# Side-chain changes in a minibinder designed against a BppU N-terminal domain-containing protein

The target was a bacterial BppU N-terminal domain-containing protein, and the sequence used may represent a single domain of it. The site lay mainly on β-strands, together with adjoining loop residues. All structures and binding outcomes were computed, and none was measured.

Target sequence: MTITEKQLGQARENSTNAVSVYSPGASTNTIIKTIVLCNTSGASATYRLFCDDNGTTYTEVTALAWDVVLPADSVVQIDGFITMNDATGNFAYRSSVANAITITLFGAEIT

Starting binder, 68 residues: SDLELFYIFGLVYMESKGDVDAVVDEMLKYASKERLIRVLKEMLKNLYPGFAKKYREFLEAVIKRLEQ

This is the structural model for those sequences.
Amino acid sequence: MTITEKQLGQARENSTNAVSVYSPGASTNTIIKTIVLCNTSGASATYRLFCDDNGTTYTEVTALAWDVVLPADSVVQIDGFITMNDATGNFAYRSSVANAITITLFGAEIT
Amino acid sequence: SDLELFYIFGLVYMESKGDVDAVVDEMLKYASKERLIRVLKEMLKNLYPGFAKKYREFLEAVIKRLEQ
Repeated sequence: MTITEKQLGQARENSTNAVSVYSPGASTNTIIKTIVLCNTSGASATYRLFCDDNGTTYTEVTALAWDVVLPADSVVQIDGFITMNDATGNFAYRSSVANAITITLFGAEIT
Repeated sequence: SDLELFYIFGLVYMESKGDVDAVVDEMLKYASKERLIRVLKEMLKNLYPGFAKKYREFLEAVIKRLEQ
């Protein structure tokens, strides 16, 4: 058993669509410990977070956060233990304003 | 380390599909009851409140079982 602690993914999406930020590799068990969202745009925006454990469904059904306000030039740190063990699964986010919110994921991959 | 125990807890949670008894039984193979309670209470303190309700309830259930 090997535990590799790392930045799992990072994105600053130039759209208002939901996009995948992380998907596990084959035979990988992932724990997402910390999510950092930073609004760098100077304008208020909202974010959504999704975890589909075996797909790309980014709707209310897989939502972890839905249209939460992140004020201009603000940051939020979300701590948890979000688990993923399927290579078809995806952790995704969207911002209500393009190029507004940078998301960074920290945790570990266990192989 | 306590961080490694945190990640092992996440793995055991996934493998047991959130069964409280199964998680307790497996985690006691990795650490003492006292150390587990301490680590789990720290996890609970650090959880983001609005995001983690189901995880909070699960952690509370595991701690309660360990304290019995």

In the starting model, binder helix 1 lay across the target surface around Ile3, Ile31, Lys33 and Thr83. Side chains from binder helices 1, 3 and 4 gathered around target Phe81. A binder loop carrying Tyr48 and Phe51 met the target's Val76–Ile82 stretch, where Tyr48 formed a backbone-to-backbone hydrogen bond with Asp79.

Each variant made one change to the running best, initially the starting binder, and was ranked against it.

## p.Leu59Tyr

The p.Leu59Tyr variant ranked worse than the running best. In binder helix 4, the larger tyrosine rested against target Phe81, as leucine had. Binder Tyr55 gained hydrogen bonding to target Thr83 and binder Phe51 reached target Ile35, while binder Tyr48 lost target Val76. The added ring may have displaced its neighbours at a cost that the new contacts did not repay.

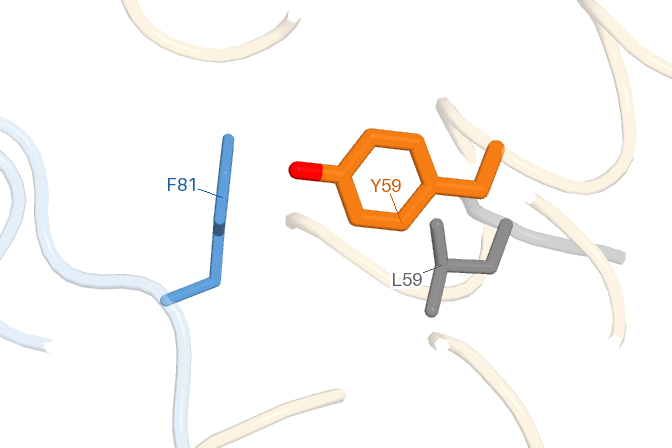
Binder p.Leu59Tyr beside target Phe81, with the old side chain gray, the new one orange and target residues blue. In every panel, a dashed line is a polar contact in that particular model; the text goes by what most predictions agree on, which may be fewer bonds.

## p.Glu4Leu

With p.Glu4Leu, the design ranked far worse. This helix 1 position only grazed target Ile3 with either side chain, so the hydrophobic replacement added no real packing. Elsewhere, binder Ile8, Tyr48 and Leu59 lost their respective contacts with target Met1, Val76 and Phe81. These scattered losses suggested a shifted binder, although the local contacts did not explain why.

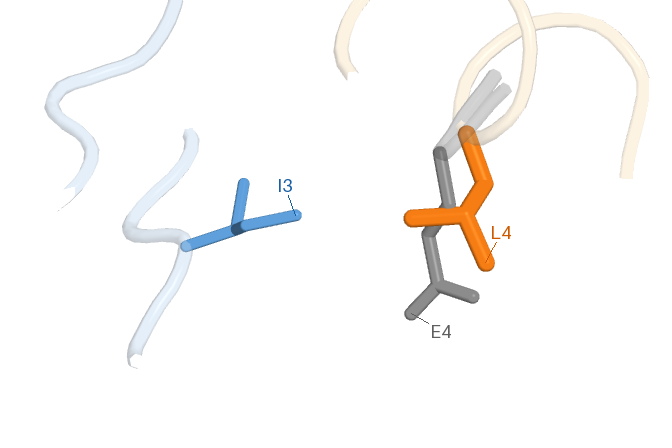
Binder p.Glu4Leu with target Ile3.

## p.Met14Gly

The p.Met14Gly change ranked far worse, and the binder could not be placed reliably. From helix 1, methionine had spanned target Asn29, Ile31, Thr83, Met84 and Asn85. Glycine has no side chain to cover that patch and also tends to destabilise helices, so both effects may have contributed.

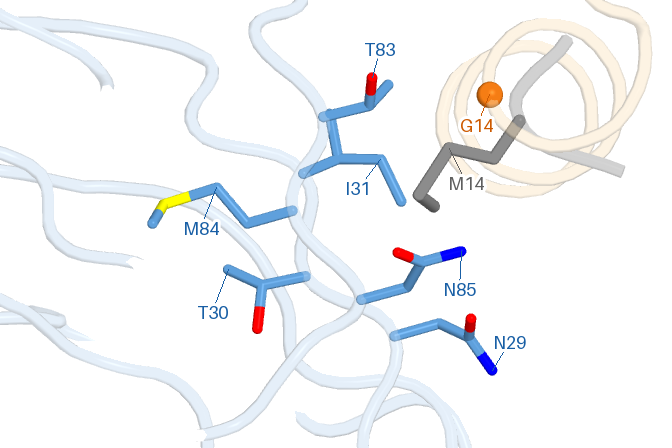
Binder p.Met14Gly, laid onto the earlier design's pose, with target Asn29, Ile31, Thr83, Met84 and Asn85.

## p.Ile8Lys

Introducing p.Ile8Lys gave a design that ranked far worse. Binder Ile8, in helix 1, had packed against target Met1, but the lysine variant had no dependable docked position. A long, charged side chain was probably a poor substitute for compact hydrophobic packing.

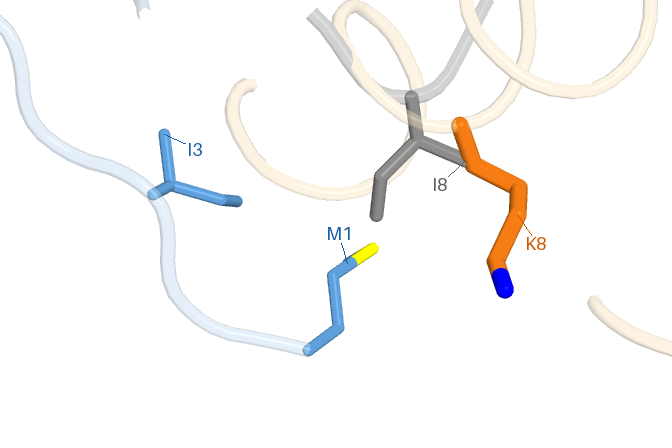
Binder p.Ile8Lys with target Met1 and Ile3.

## p.Tyr7Gly

The variant carrying p.Tyr7Gly ranked far worse and left the arrangement of the complex uncertain. This helix 1 tyrosine had lain among target Ile3, Glu5, Ile31, Lys33, Gly107 and Ala108. Its nonpolar ring and polar tip suited that mixed surface, and removing them presumably took away a major anchor.

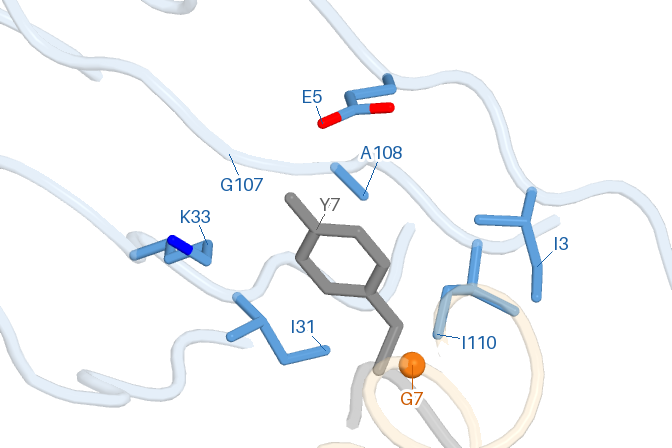
Binder p.Tyr7Gly, laid onto the earlier design's pose, with target Ile3, Glu5, Ile31, Lys33, Gly107 and Ala108.

## p.Tyr13Leu

After p.Tyr13Leu, the binder ranked far worse, with no trustworthy pose. Tyr13, also in helix 1, had rested on target Phe81 and Thr83. Leucine kept nonpolar character but lacked the flat ring and hydroxyl, so hydrophobicity alone appeared insufficient.

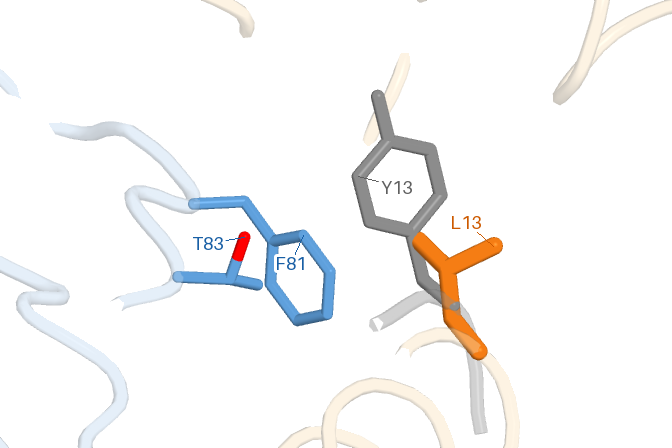
Binder p.Tyr13Leu with target Phe81 and Thr83.

## p.Tyr13Arg

At the same position, p.Tyr13Arg ranked far worse than the running best, and its docking was unresolved. Arginine offered length and a planar end, but would have brought a charge to the patch formed by target Phe81 and Thr83. Together with the leucine result, this suggested a preference for a neutral aromatic side chain.

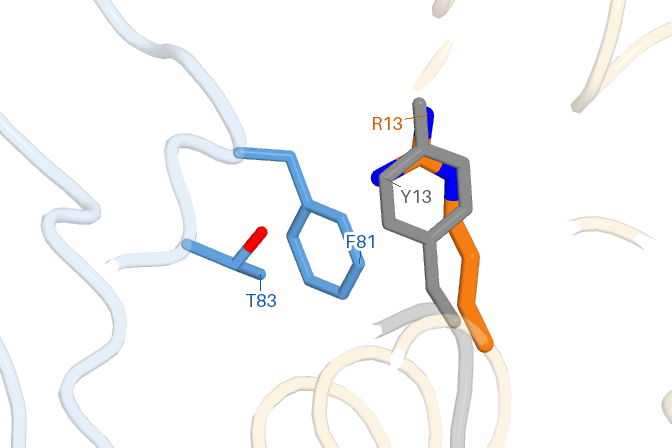
Binder p.Tyr13Arg with target Phe81 and Thr83.

## p.Asn46Leu

The p.Asn46Leu design ranked worse. Both asparagine and leucine at this helix 3 position made only marginal contact with target Asp79. Binder Tyr48 lost target Val76 and binder Leu59 lost target Phe81, but the contacts at position 46 offered no clear cause.

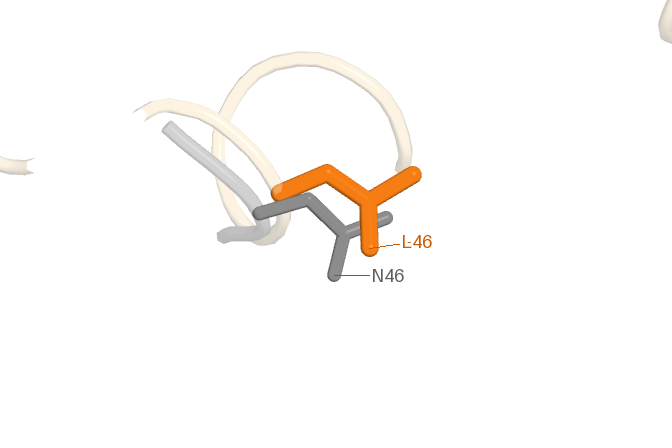
Binder p.Asn46Leu, with no target residue close enough to be drawn.

## p.Ile8Glu

A glutamate in helix 1, p.Ile8Glu, ranked far worse. It still touched target Met1, which binder Leu11 now reached too. Binder Phe51 gained target Ile35, while binder Met14 lost target Met84. Keeping the Met1 contact was thus not enough, possibly because a carboxylate could not reproduce isoleucine's nonpolar fit.

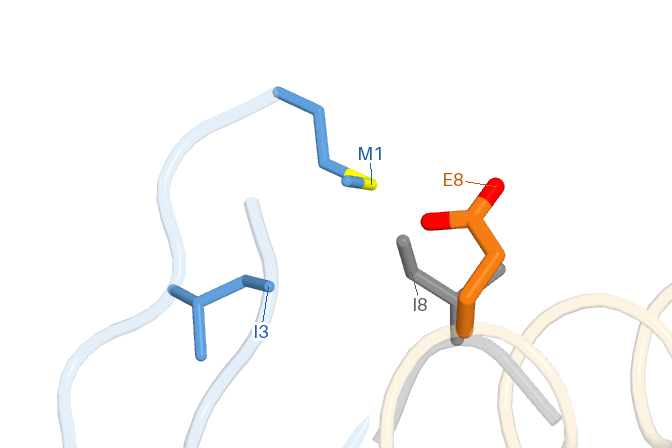
Binder p.Ile8Glu with target Met1 and Ile3.

## p.Tyr7Trp

Enlarging the ring through p.Tyr7Trp produced a variant that ranked far worse and could not be docked with confidence. Tryptophan is aromatic but wider than tyrosine, and it lacks the terminal hydroxyl. It may have been too bulky for the space bordered by target Ile3, Ile31, Lys33 and Ala108.

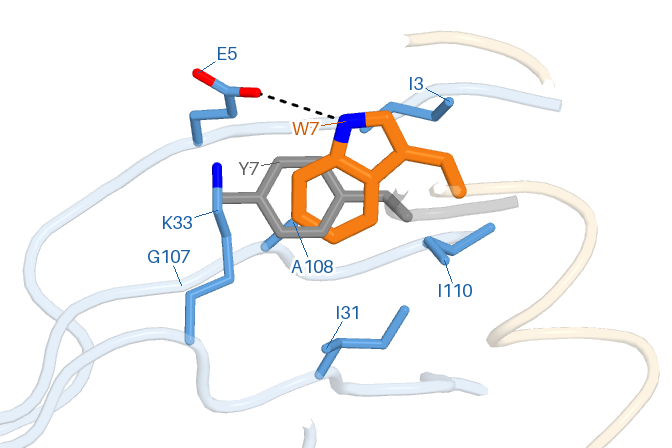
Binder p.Tyr7Trp with target Ile3, Glu5, Ile31, Lys33, Gly107 and Ala108.

## p.Met43Val

With p.Met43Val, the binder ranked worse. Methionine had extended from helix 3 to target Phe81, whereas valine made no consistent contact with the target. Binder Leu59 also lost Phe81. The shorter, branched side chain probably could not reach the ring.

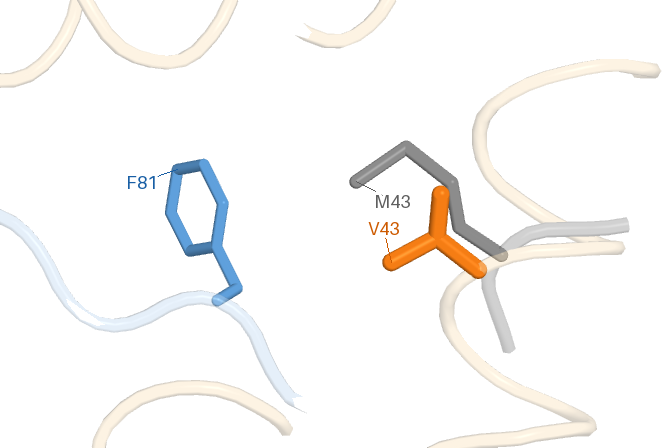
Binder p.Met43Val with target Phe81.

## p.Ile8Met

The p.Ile8Met variant ranked far worse and yielded no reliable model of the complex. Methionine was uncharged and hydrophobic, so charge alone could not account for the results at binder position 8. Isoleucine's compact, branched shape may have mattered, either against target Met1 or within the binder itself.

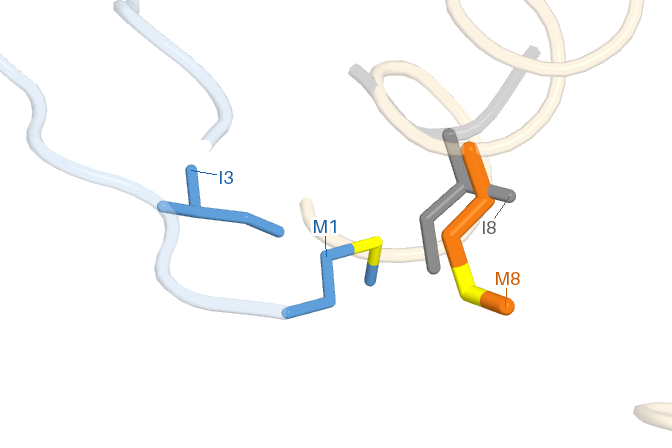
Binder p.Ile8Met with target Met1 and Ile3.

## p.Tyr55Met

The p.Tyr55Met variant ranked better and became the running best. In helix 4, tyrosine had contacted target Phe81 and Ile82, while methionine kept only Phe81. Binder Phe51 gained target Gly80, and binder Leu59 lost Phe81. A slimmer, flexible side chain may have let the neighbouring binder loop settle more comfortably. Subsequent variants carried Met55.

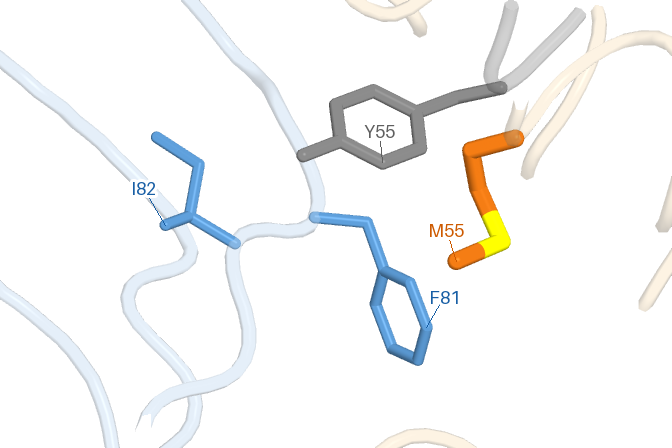
Binder p.Tyr55Met with target Phe81 and Ile82.

## p.Tyr7Glu

Against the new running best, p.Tyr7Glu ranked worse. Glutamate retained contact with target Ile3, Ile31, Lys33 and Ala108 and formed a salt bridge with Lys33, but it also sat near the like charge of target Glu5. Binder Leu3 lost target Lys33, and binder Met14 lost target Ile31. Repulsion and the missing ring probably outweighed the salt bridge.

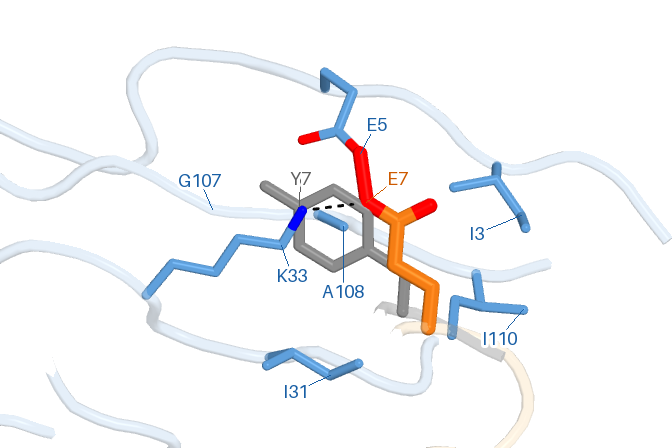
Binder p.Tyr7Glu with target Ile3, Glu5, Ile31, Lys33, Gly107 and Ala108.

## p.Phe6Ala

With p.Phe6Ala, the design ranked better, and the change was carried forward alongside Met55. The helix 1 phenylalanine had contacted target Ile31, Lys33 and Phe81, whereas alanine touched only Phe81. Binder Ala52 gained target Gly80, while binder Tyr7, Phe9 and Met14 lost packing on target Gly107, Phe81 and Ile31, respectively. These losses did not explain the improvement, but the small, helix-favoring alanine may have relieved crowding.

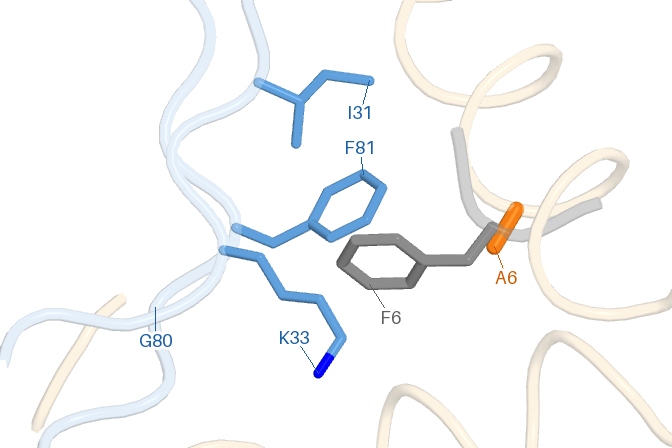
Binder p.Phe6Ala with target Ile31, Lys33, Gly80 and Phe81.

## p.Met43Ala

The p.Met43Ala change ranked far worse than the running best, which now held Ala6 and Met55. Like valine, alanine failed to maintain the contact between binder helix 3 and target Phe81. Both results suggested that this position needed methionine's reach, although they came from different backgrounds.

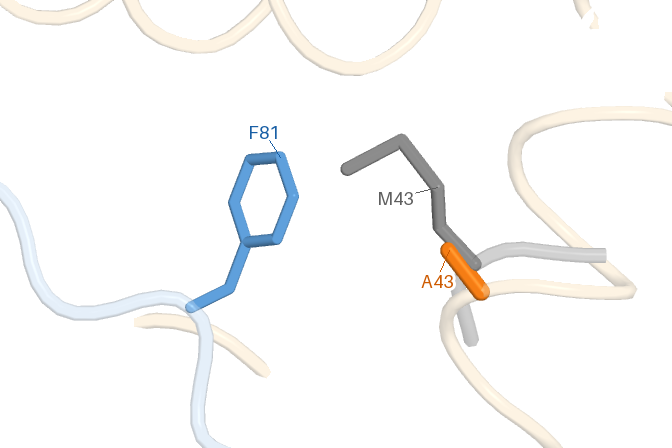
Binder p.Met43Ala with target Phe81.

## p.Met14Ala

The variant with p.Met14Ala ranked far worse, and its placement on the target was uncertain. In the running best, methionine had covered target Asn29, Thr83, Met84 and Asn85. Because alanine suits helices well, the result pointed to lost side-chain packing as the problem it shared with glycine.

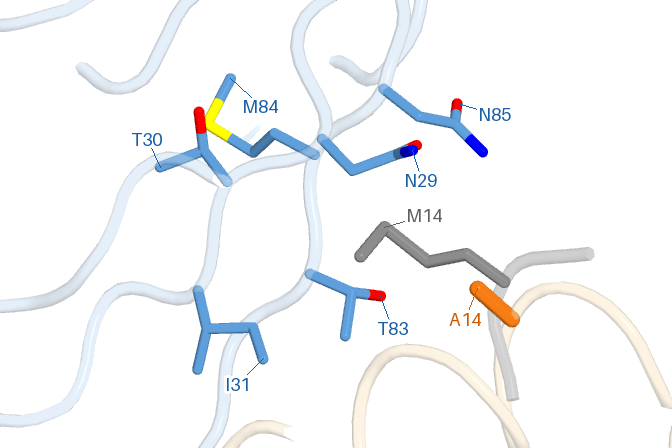
Binder p.Met14Ala with target Asn29, Thr83, Met84 and Asn85.

## p.Phe9Leu

The p.Phe9Leu variant ranked about the same as the running best and was not retained. By this stage, Phe9 in helix 1 only brushed target Phe81, and leucine had no persistent target contact. The ring apparently contributed little to the interface in this background.

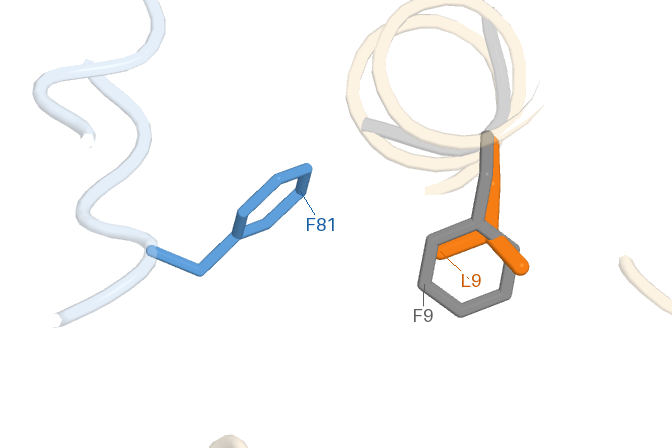
Binder p.Phe9Leu with target Phe81.

## p.Asn46Phe

Introducing p.Asn46Phe left the ranking essentially unchanged, and asparagine was kept. Phenylalanine likewise only skimmed target Asp79, while binder Leu3 lost target Lys33 and binder Ala52 lost target Gly80. Neither hydrophobic replacement at position 46 found new packing, and the contacts did not explain why phenylalanine was tolerated when leucine, in the starting background, was not.

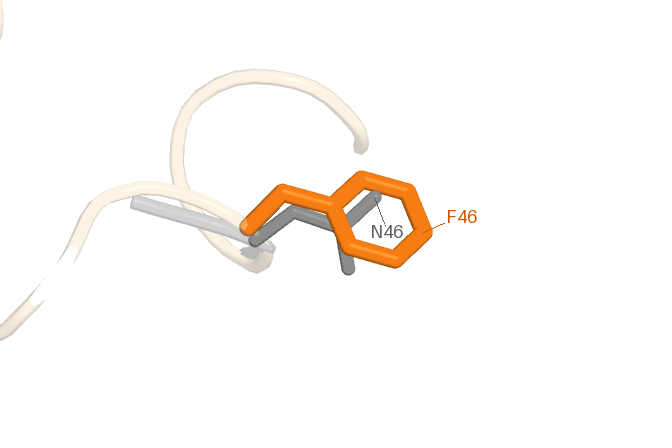
Binder p.Asn46Phe, with no target residue close enough to be drawn.

## The overall best design

The best design combined p.Tyr55Met and p.Phe6Ala. It ranked far better than the starting binder, and its interface was predicted with confidence. In this model, binder Tyr7 hydrogen-bonded to target Glu5, and binder Met55 was no longer among the residues packing on the target.

Final sequence: SDLELAYIFGLVYMESKGDVDAVVDEMLKYASKERLIRVLKEMLKNLYPGFAKKMREFLEAVIKRLEQ

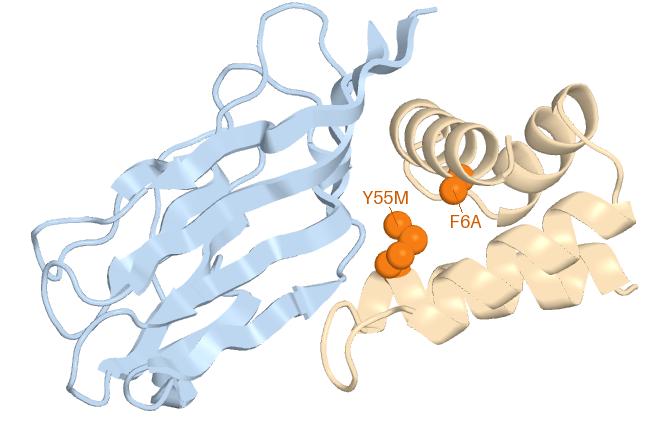
The whole final complex, with the target pale blue, the binder pale orange and the side chains that differ from the start shown as orange spheres.

## What the predictions favored at this site

The predictions favored an interface carried by binder positions 7, 8, 13, 14 and 43, where every replacement tried ranked worse. Position 7 suited tyrosine, with a ring for target Ile3 and Ile31 and an uncharged polar tip near Glu5 and Lys33. Position 8 suited a branched isoleucine against target Met1, and position 13 a tyrosine against target Thr83. Long, flexible methionines served at position 14, across target Asn29 and Thr83–Asn85, and at position 43, against target Phe81.

The binder loop supplied further hydrophobic packing through Tyr48 and Phe51 around target Ile78, along with the backbone hydrogen bond to Asp79. These binder residues were never changed, so their importance was inferred from contacts alone.

Around target Phe81, the predictions favored less bulk at positions 6 and 55, where alanine and methionine outranked aromatic residues despite touching less of the target. They argued against shortening Met14 or Met43, enlarging Tyr7 or Leu59, and placing charges at positions 7, 8 or 13. Hydrophobic side chains at the peripheral positions 4 and 46 brought no gain in predicted binding and could lower it.